Interviewer: The target is an OB domain-containing protein from Archaea, and the binder is a nanobody.
Target sequence: MANKRARRRGILKSSVQRLQVKDLKPNRPINRLDLIVLRVYPRRLIYSETYTGPVAAACGRDETGLVGIILWNEQIDLIRIGDIIRFESGWCQMRDGELVVSTGLHGKLRIIDR
Starting nanobody sequence: EVKLVESGGGLVQPGGSLRLSCAASGSNITFDAMGWYRQTPGKQRDLVADIYRNGATSYGDSVKGRFTISRDNTKNTVYLQMNSLKPEDTAVYYCYGTDPYPGPYWGQGTQVTVSS

This is the structural model for those sequences.
């Protein structure tokens, strides 16, 4: 176990495990996805079987395409147009015939460049 | 609180069959998609199968033709019929469910062991 430090830290090829928008499929986890935020739409209060609270749609891209983004709670106020954001342990799903990405219940969203 | 509870795992000989079940409990939730992932030690979870509320399905390549997913929307339950089992199917099988906001919810997993 001690020798996996190089594979676990920055040498674990995290950049080679990065997904691109073209690789996304519905109902799949996202290990790592980096997007430039292009638009953020006004938030709405949502009441569903699994969630009650504010939600906002957004649109992002990488070099391979565009994808919808779902933001909720504090994420909405964190993200600005032009940010480069990173999803880790996120989720990709189909919504109204289009792919969207989010942190899901357990993922992380970080701003990696502003 | 939403809980996903798997059942039906166990030990089976190669060529045998098992039927997994996963029920949502704790509330009357109807997920948009439900399905199964599996994981062997040291590897990432792999898609086994999923099914949408409307009946649309998808399968991992290694299980097509041998596994059949189905769901009962009135019971909020998903089933996985596993036939022609192979040692390579040995894994912990995780149920999942997802709603448009948010997802996914994961079960605790059930062990399936295929061994002679």
């Amino acid at each position: 176990m001690a020798n996996k430090r190089a594979r676990r830290r920055g040498i674990l090829k995290s950049s080679v495990q990065r997904l691109q928008v073209k690789d996304l499929k519905p109902n799949r986890p996202i290990n790592r996805l980096d997007l430039i935020v292009l638009r953020v739409y006004p938030r709405r209060l949502i009441y569903s079987e699994t969630y009650t609270g504010p939600v906002a749609a957004a649109c992002g891209r990488d070099e391979t395409g565009l994808v919808g983004i779902i933001l909720w709670n504090e994420q909405i106020d964190l993200i600005r147009i032009g940010d480069i954001i990173r999803f880790e342990s996120g989720w990709c799903q189909m919504r109204d015939g289009e792919l969207v990405v989010s942190t899901g219940l357990h993922g992380k969203l970080r701003i990696i460049d502003r | 609180e939403v809980k996903l509870v798997e059942s039906g795992g166990g030990l089976v000989q190669p060529g045998g069959s098992l039927r997994l079940s996963c029920a949502a409990s704790g509330s009357n939730i109807t997920f948009d998609a439900m399905g199964w992932y599996r994981q062997t030690p040291g590897k990432q979870r792999d898609l086994v199968a999923d099914i949408y509320r409307n009946g649309a399905t998808s399968y991992g390549d290694s299980v097509k033709g041998r596994f059949t997913i189905s769901r009962d929307n009135t019971k909020n339950t998903v089933y996985l019929q596993m036939n022609s089992l192979k040692p390579e199917d040995t894994a912990v099988y995780y149920c999942y469910g997802t709603d448009p906001y948010p997802g996914p919810y994961w079960g605790q997993g059930t062990q399936v062991t295929v061994s002679s």
Both the structures and the verdicts we discuss are computed; nobody has measured any binding. The first mutant carries Asp99→Thr and Tyr105→Pro, both in CDR3, with residues numbered sequentially along each chain. Does it leave binding intact?

Designer: No, it is predicted to impair binding badly, so the starting design remains the running best. There, Asp99 makes a backbone hydrogen bond to the target's Gln93, and Tyr105 packs against the target's Thr50 and Leu105. The mutant gives no docked arrangement worth trusting. Losing the broad aromatic ring at 105 may contribute, but the pair can't be separated.

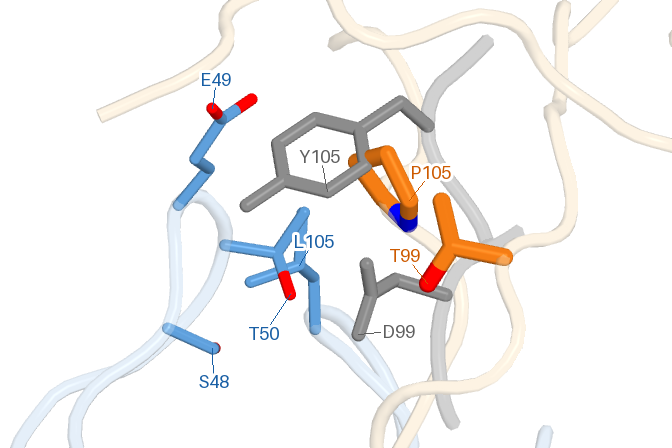
Asp99→Thr and Tyr105→Pro beside target residues Ser48, Glu49, Thr50 and Leu105, with the old side chains gray, the new ones orange and the target's residues blue. Each close-up shows one of several predicted models, with close polar atoms joined by dashes; the description keeps to bonds found in a majority of the models.

Interviewer: Next, Ile29→Thr in CDR1 with Tyr52→Phe in CDR2. Do these mutations favour or disfavour binding?

Designer: They strongly disfavour it, according to the prediction, and neither is kept. In the running best, Ile29 packs on the target's Thr50, while Tyr52 hydrogen-bonds to the target's Asn27. Threonine is less greasy than isoleucine, and phenylalanine has no hydroxyl, so both contacts could plausibly weaken. The mutant's pose is too uncertain to show which matters.

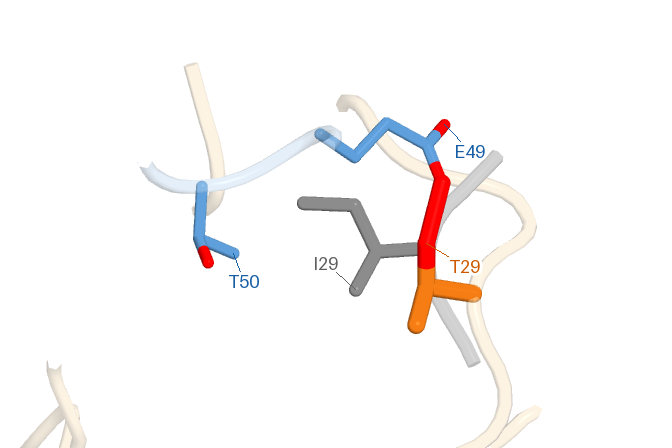
Ile29→Thr near target residues Glu49 and Thr50.

Interviewer: Now a single mutation in CDR3, Pro102→Leu. How would you categorise it?

Designer: Affinity-enhancing, by prediction, and plainly so. Leu102 joins the running best. Both side chains pack on the same four target residues: Thr50, Tyr51, Trp72 and Leu105. Leucine's larger greasy side chain may fill this patch better. The gain comes despite losses nearby, including the backbone hydrogen bonds from Tyr101 to the target's Thr50 and from Gly103 to the target's Leu105.

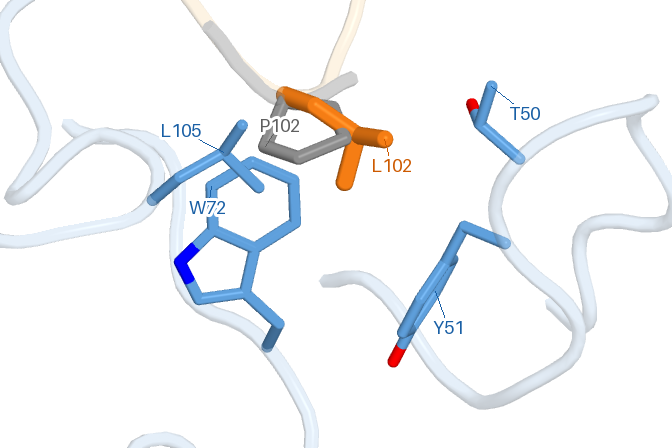
Pro102→Leu among target residues Thr50, Tyr51, Trp72 and Leu105.

Interviewer: On that background, take Ile29→Phe in CDR1 and Thr98→Val in CDR3. Is recognition of the target compromised?

Designer: No, recognition is predicted to be about the same, and the running best stays as it was. Phe29 loses the steady contact Ile29 had with the target's Thr50. Val98 keeps Thr98's packing on the target's Trp91 and adds Gln93. A loss and a gain may be offsetting each other, though the pair can't prove it.

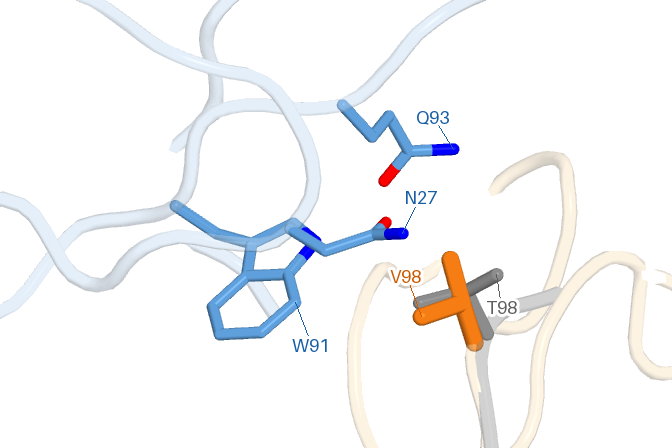
Thr98→Val near target residues Asn27, Trp91 and Gln93.

Interviewer: Tyr52→Arg in CDR2 comes with Tyr96→Leu in CDR3. Does that leave binding intact?

Designer: No, the model expects a severe loss, and the mutant is dropped. Before the change, Tyr52 hydrogen-bonds to the target's Asn27, and Tyr96 packs on the target's Asn27 and Trp91. Both mutations remove an aromatic ring, and arginine also brings positive charge close to an already arginine-rich target. Either could hurt, but no reliable pose survives to tell us.

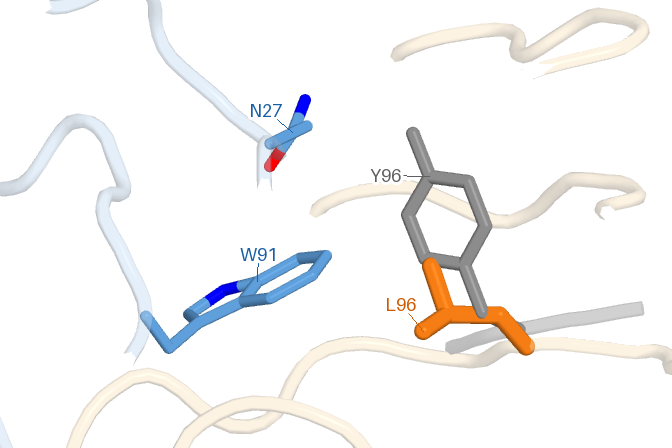
Tyr96→Leu near target residues Asn27 and Trp91.

Interviewer: Thr98→Val returns, this time with Ala33→Ser in CDR1. Do they favour binding?

Designer: They are predicted to favour it, by a plain margin, and both are carried forward. Ala33 makes only marginal contact with the target's Asn27, whereas Ser33 hydrogen-bonds to it. Val98 again packs on the target's Trp91 and Gln93. The serine's new polar contact is a likely contributor, since the valine brought no net gain alongside Phe29, but neither mutation is tested alone here.

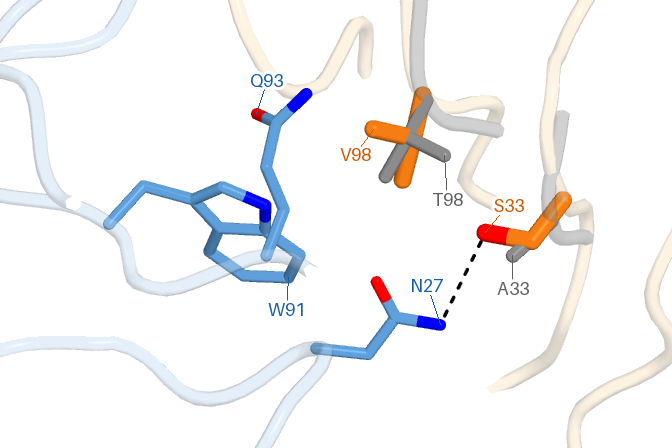
Thr98→Val and Ala33→Ser near target residues Asn27, Trp91 and Gln93.

Interviewer: Asn28→Gly in CDR1 and Pro100→Glu in CDR3. What category?

Designer: Affinity-neutral, as predicted, so the running best is unchanged. Asn28 has only a fleeting contact with the target's Glu49, and Gly28 has none that is steady. Glu100 keeps the backbone hydrogen bond to the target's Gln93 and adds a salt bridge with the target's Arg95. Opposite charges suit each other, yet the extra contact buys no visible gain, and the contacts don't say why.

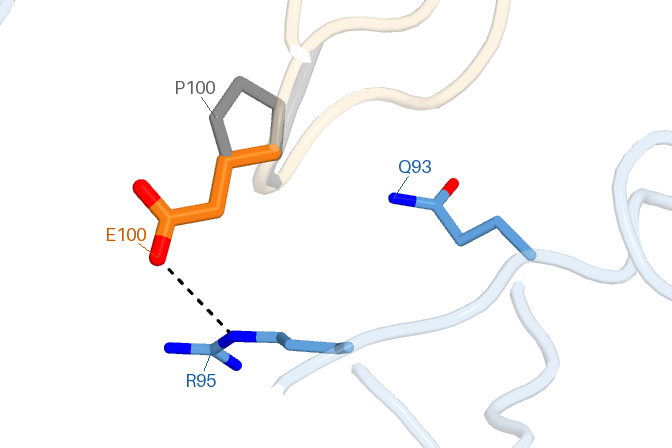
Pro100→Glu near target residues Gln93 and Arg95.

Interviewer: Asn28→Gly again, now with Asp32→Ala, also in CDR1. Is recognition compromised?

Designer: No, it is predicted to be essentially unaffected, and the running best stands. Residue 28 sits at the margin of the target's Glu49 with either side chain. Asp32 only grazes the target's Met94 and Arg95, and Ala32 touches nothing steadily. With so little contact at stake, a small effect is unsurprising.

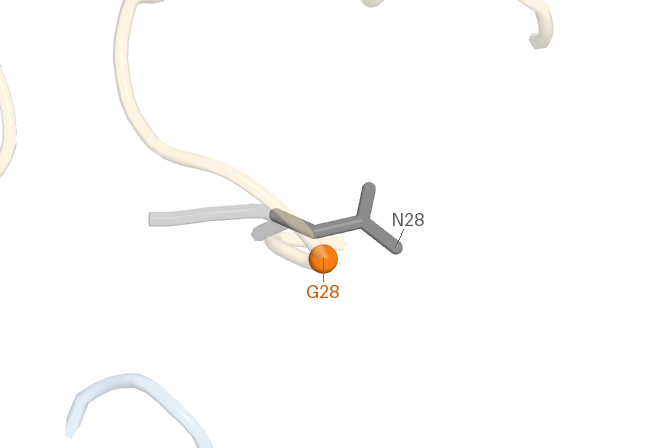
Asn28→Gly, where no target residue is close enough to be drawn.

Interviewer: Two CDR3 mutations, Val98→Ser and Pro100→Glu. Does binding survive intact?

Designer: No, the prediction is that they impair it, plainly though not drastically. Neither is kept. Ser98 hydrogen-bonds to the target's Trp91 and still packs on it, but loses Gln93. Glu100 forms its salt bridge with the target's Arg95 once more. Elsewhere, Tyr101 loses packing on the target's Val55, and Trp106 on the target's Trp91. Replacing greasy valine with polar serine may be costly, though the pair leaves that open.

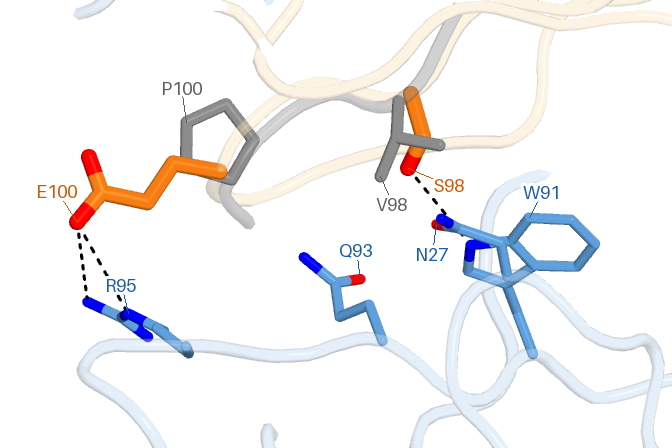
Pro100→Glu and Val98→Ser near target residues Asn27, Trp91, Gln93 and Arg95.

Interviewer: Asn28→Gly with Tyr96→Phe in CDR3. Favourable or unfavourable?

Designer: Favourable, by prediction, and plainly better than the running best. Gly28 and Phe96 are both carried forward. Residue 28 still only grazes the target's Glu49. Phe96 keeps Tyr96's packing on the target's Asn27 but loses Trp91, so the contacts don't explain the improvement. Asn28→Gly was neutral in two earlier pairs, which points towards Phe96 without proving it.

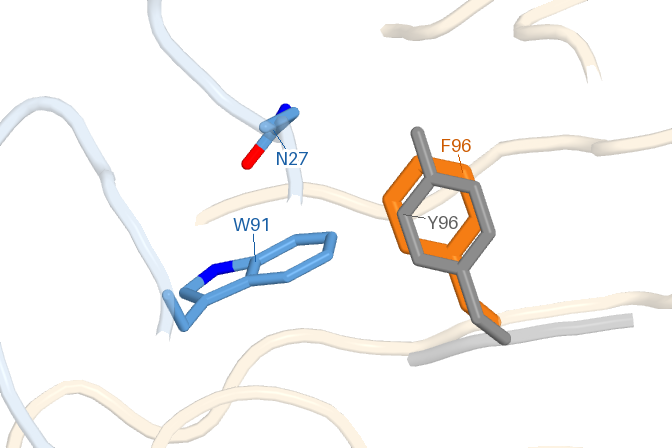
Tyr96→Phe near target residues Asn27 and Trp91.

Interviewer: Back to position 102 with Leu102→Thr, plus Pro104→Leu, also in CDR3. Which category?

Designer: Affinity-reducing, and strongly so in the prediction; the running best keeps Leu102 and Pro104. Thr102 gains a hydrogen bond to the target's Thr50 but no longer packs on the target's Trp72. Leu104 still packs on the target's Trp91, while the binder's Trp106 loses that contact. The smaller, more polar threonine probably suits the greasy patch less well, but Leu104 may share the blame.

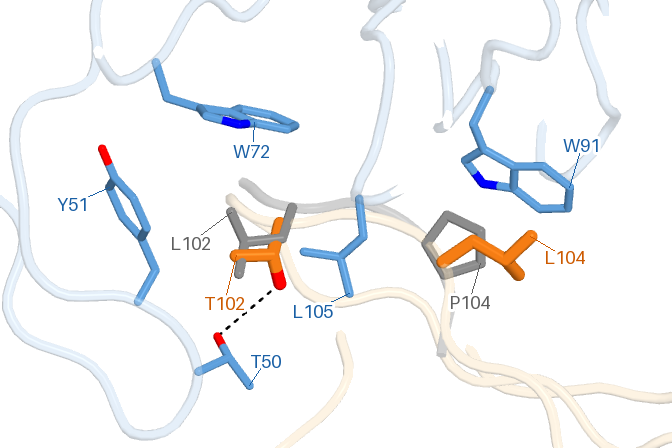
Leu102→Thr and Pro104→Leu near target residues Thr50, Tyr51, Trp72, Trp91 and Leu105.

Interviewer: Tyr52→Phe in CDR2, this time alone. Does it compromise recognition?

Designer: No, recognition is predicted to hold at about the same level, so Tyr52 stays. Phe52 keeps the packing on the target's Met94 but, without a hydroxyl, loses the hydrogen bond to the target's Asn27. The framework residue Leu47 also loses its packing on the target's Arg28. The aromatic ring seems to matter more here than that hydrogen bond.

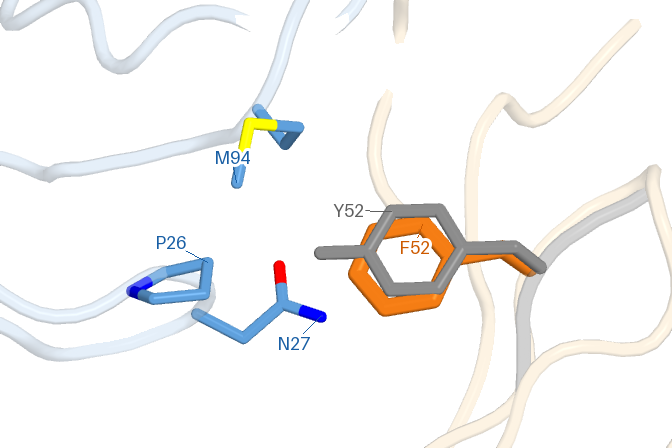
Tyr52→Phe near target residues Pro26, Asn27 and Met94.

Interviewer: And Tyr52→Ile with Asp99→Leu in CDR3? Is binding left intact?

Designer: No, a large loss is predicted, and the mutant is set aside. Ile52 has no steady target contact, so the hydrogen bond to the target's Asn27 and the packing on Met94 both go. Leu99 keeps the backbone hydrogen bond to the target's Gln93 but swaps a hydrogen bond to Thr50 for packing. Losing the ring at 52 and the polar group at 99 could each hurt.

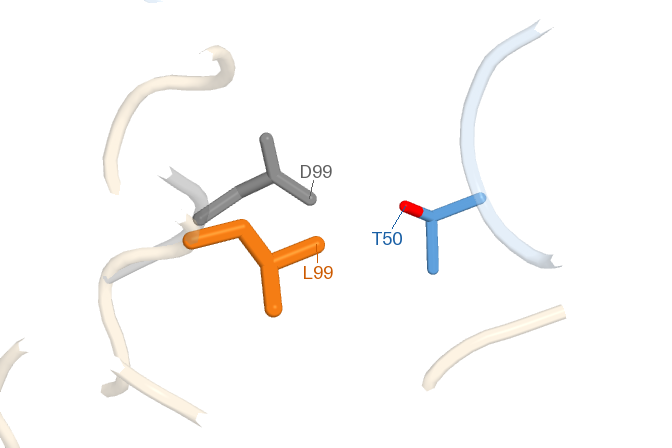
Asp99→Leu near target residue Thr50.

Interviewer: Asp50→Ser in CDR2 and Tyr101→Asp in CDR3. Favoured or disfavoured?

Designer: Disfavoured, the model suggests, by a plain margin, so neither is adopted. Ser50 merely grazes the target's Asn27, where Asp50 hydrogen-bonds to it. Asp101 gains salt bridges with the target's Arg44 and Arg95 but gives up Tyr101's packing on Ile46 and Val55. The new charge pairs apparently don't repay what the two mutations cost together.

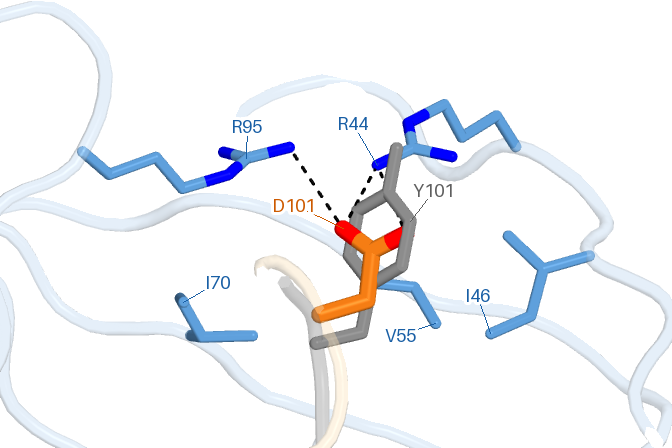
Tyr101→Asp near target residues Arg44, Ile46, Val55, Ile70 and Arg95.

Interviewer: Asp50→Leu, by itself. How do you categorise it?

Designer: Affinity-reducing, with a large predicted drop, so Asp50 stays. Leu50 packs on the target's Asn27 instead of hydrogen-bonding to it. Leu47, Tyr52 and Phe96 also lose their packing on the target's Arg28, Met94 and Asn27 respectively. A greasy side chain cannot replace aspartate's charge and polarity, which is the likely problem.

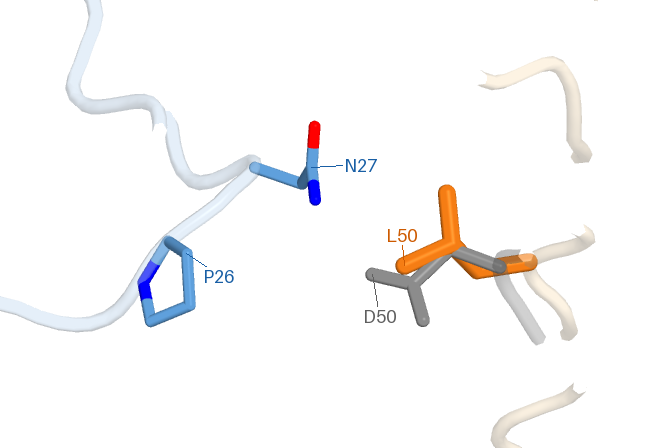
Asp50→Leu near target residues Pro26 and Asn27.

Interviewer: Another single mutation, Val98→Leu in CDR3. Does recognition suffer?

Designer: Yes, it is predicted to be badly compromised, and Val98 remains. Val98 packs on the target's Trp91 and Gln93; with leucine, the modelled interface becomes too uncertain to read. Both side chains are greasy, so leucine's extra size is the likelier culprit.

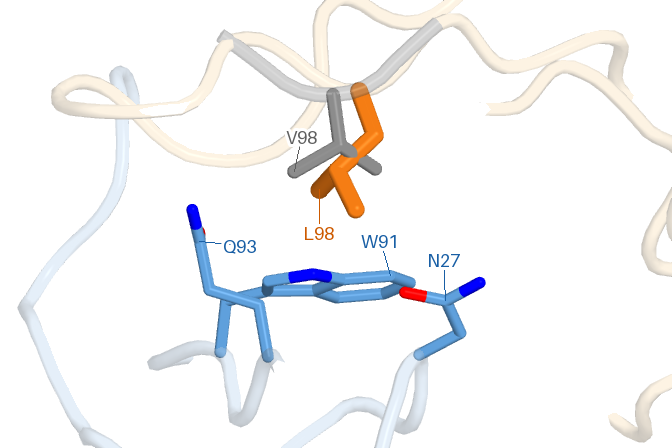
Val98→Leu near target residues Asn27, Trp91 and Gln93.

Interviewer: Asp99→Ile and Pro104→Ser, both in CDR3. Is binding intact?

Designer: No, it is expected to be heavily impaired, and the running best is unchanged. Ile99 packs on the target's Thr50 but loses Asp99's hydrogen bond to it. Ser104 still packs on the target's Trp91. A new salt bridge between Asp32 and the target's Arg95 doesn't rescue the mutant. The lost polar contact at 99 is one plausible reason, with Ser104 a possible partner.

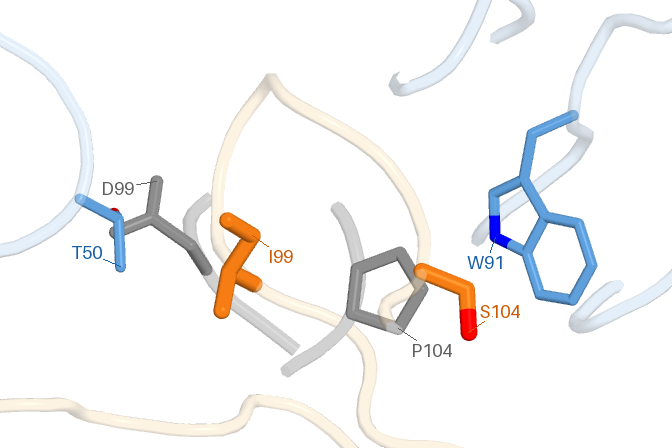
Asp99→Ile and Pro104→Ser near target residues Thr50 and Trp91.

Interviewer: Asp50→Gly in CDR2 with Val98→Asp in CDR3. Do they favour binding?

Designer: They are predicted to disfavour it strongly, and both are rejected. Glycine removes the side chain that hydrogen-bonds to the target's Asn27, and aspartate puts charge where valine packs on the target's Trp91 and Gln93. Either change could be harmful, but the pose is too unsure to divide the blame.

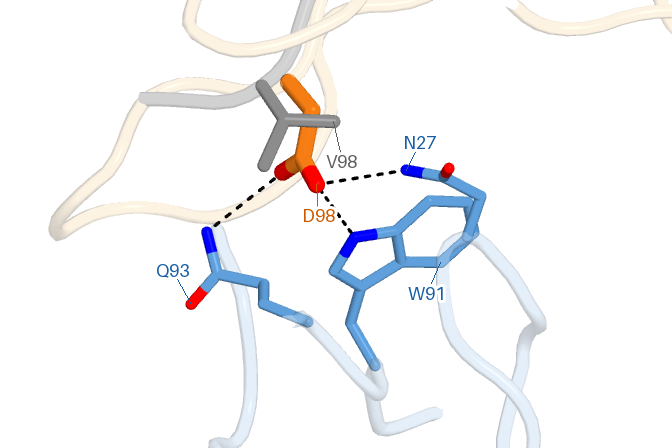
Val98→Asp near target residues Asn27, Trp91 and Gln93.

Interviewer: Asp32→Thr in CDR1, alone. Which category?

Designer: Affinity-neutral, by prediction, so Asp32 stays. Neither side chain holds a steady contact with the target, which fits the small effect. Leu47 loses its packing on the target's Arg28, apparently without much consequence.

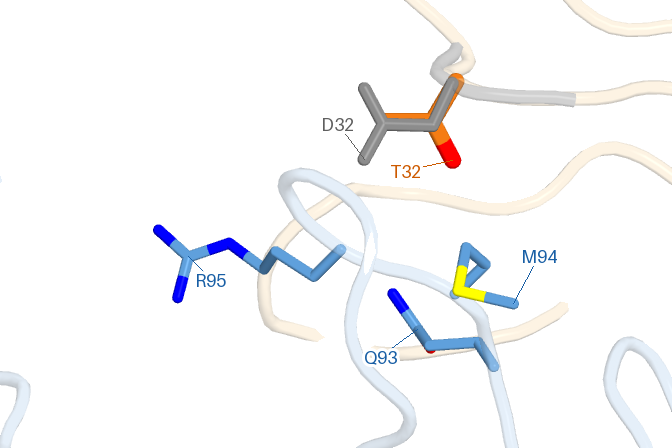
Asp32→Thr near target residues Gln93, Met94 and Arg95.

Interviewer: Where does that leave the overall best?

Designer: It is the running best carrying Gly28, Ser33, Phe96, Val98 and Leu102, predicted to be far better than the starting design.
Final nanobody sequence: EVKLVESGGGLVQPGGSLRLSCAASGSGITFDSMGWYRQTPGKQRDLVADIYRNGATSYGDSVKGRFTISRDNTKNTVYLQMNSLKPEDTAVYYCFGVDPYLGPYWGQGTQVTVSS

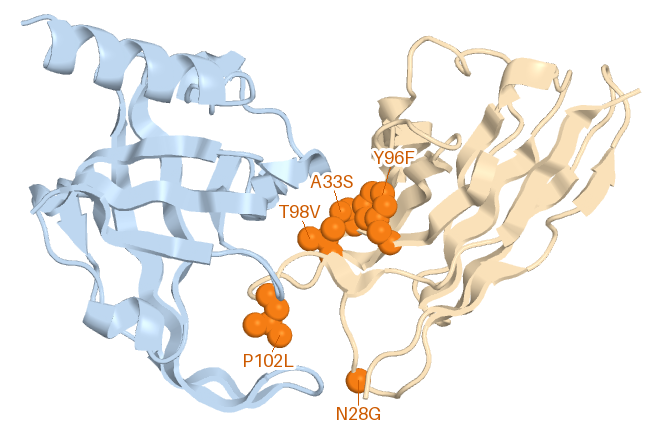
The whole final complex, with the target pale blue, the binder pale orange and the side chains that differ from the start shown as orange spheres.

Interviewer: So what does this target want from a binder?

Designer: The predictions favor a CDR3 that carries most of the interface. At 102 they favor a greasy leucine against the target's Thr50, Tyr51, Trp72 and Leu105. At 98 they favor a compact greasy valine: leucine fails alone, and serine and aspartate appear only in losing pairs. Phenylalanine at 96 belongs to a winning pair, and tyrosine at 101 offers packing that aspartate's salt bridges don't seem to replace.

Polar contacts matter too. Aspartate is favored at 50, where leucine alone is badly predicted and serine and glycine sit in losing pairs. Aspartate at 99 also looks worth keeping, although threonine, leucine and isoleucine were only tried with partners. Serine at 33 may help by hydrogen-bonding to the target's Asn27.

Position 52 appears to want an aromatic ring, with tyrosine and phenylalanine about equal on the later background. Positions 28 and 32 look tolerant. What to avoid, then, is oversized or polar side chains at 98, greasy ones at 50, and trust in a new salt bridge for its own sake: glutamate at 100 gained one twice without a predicted improvement.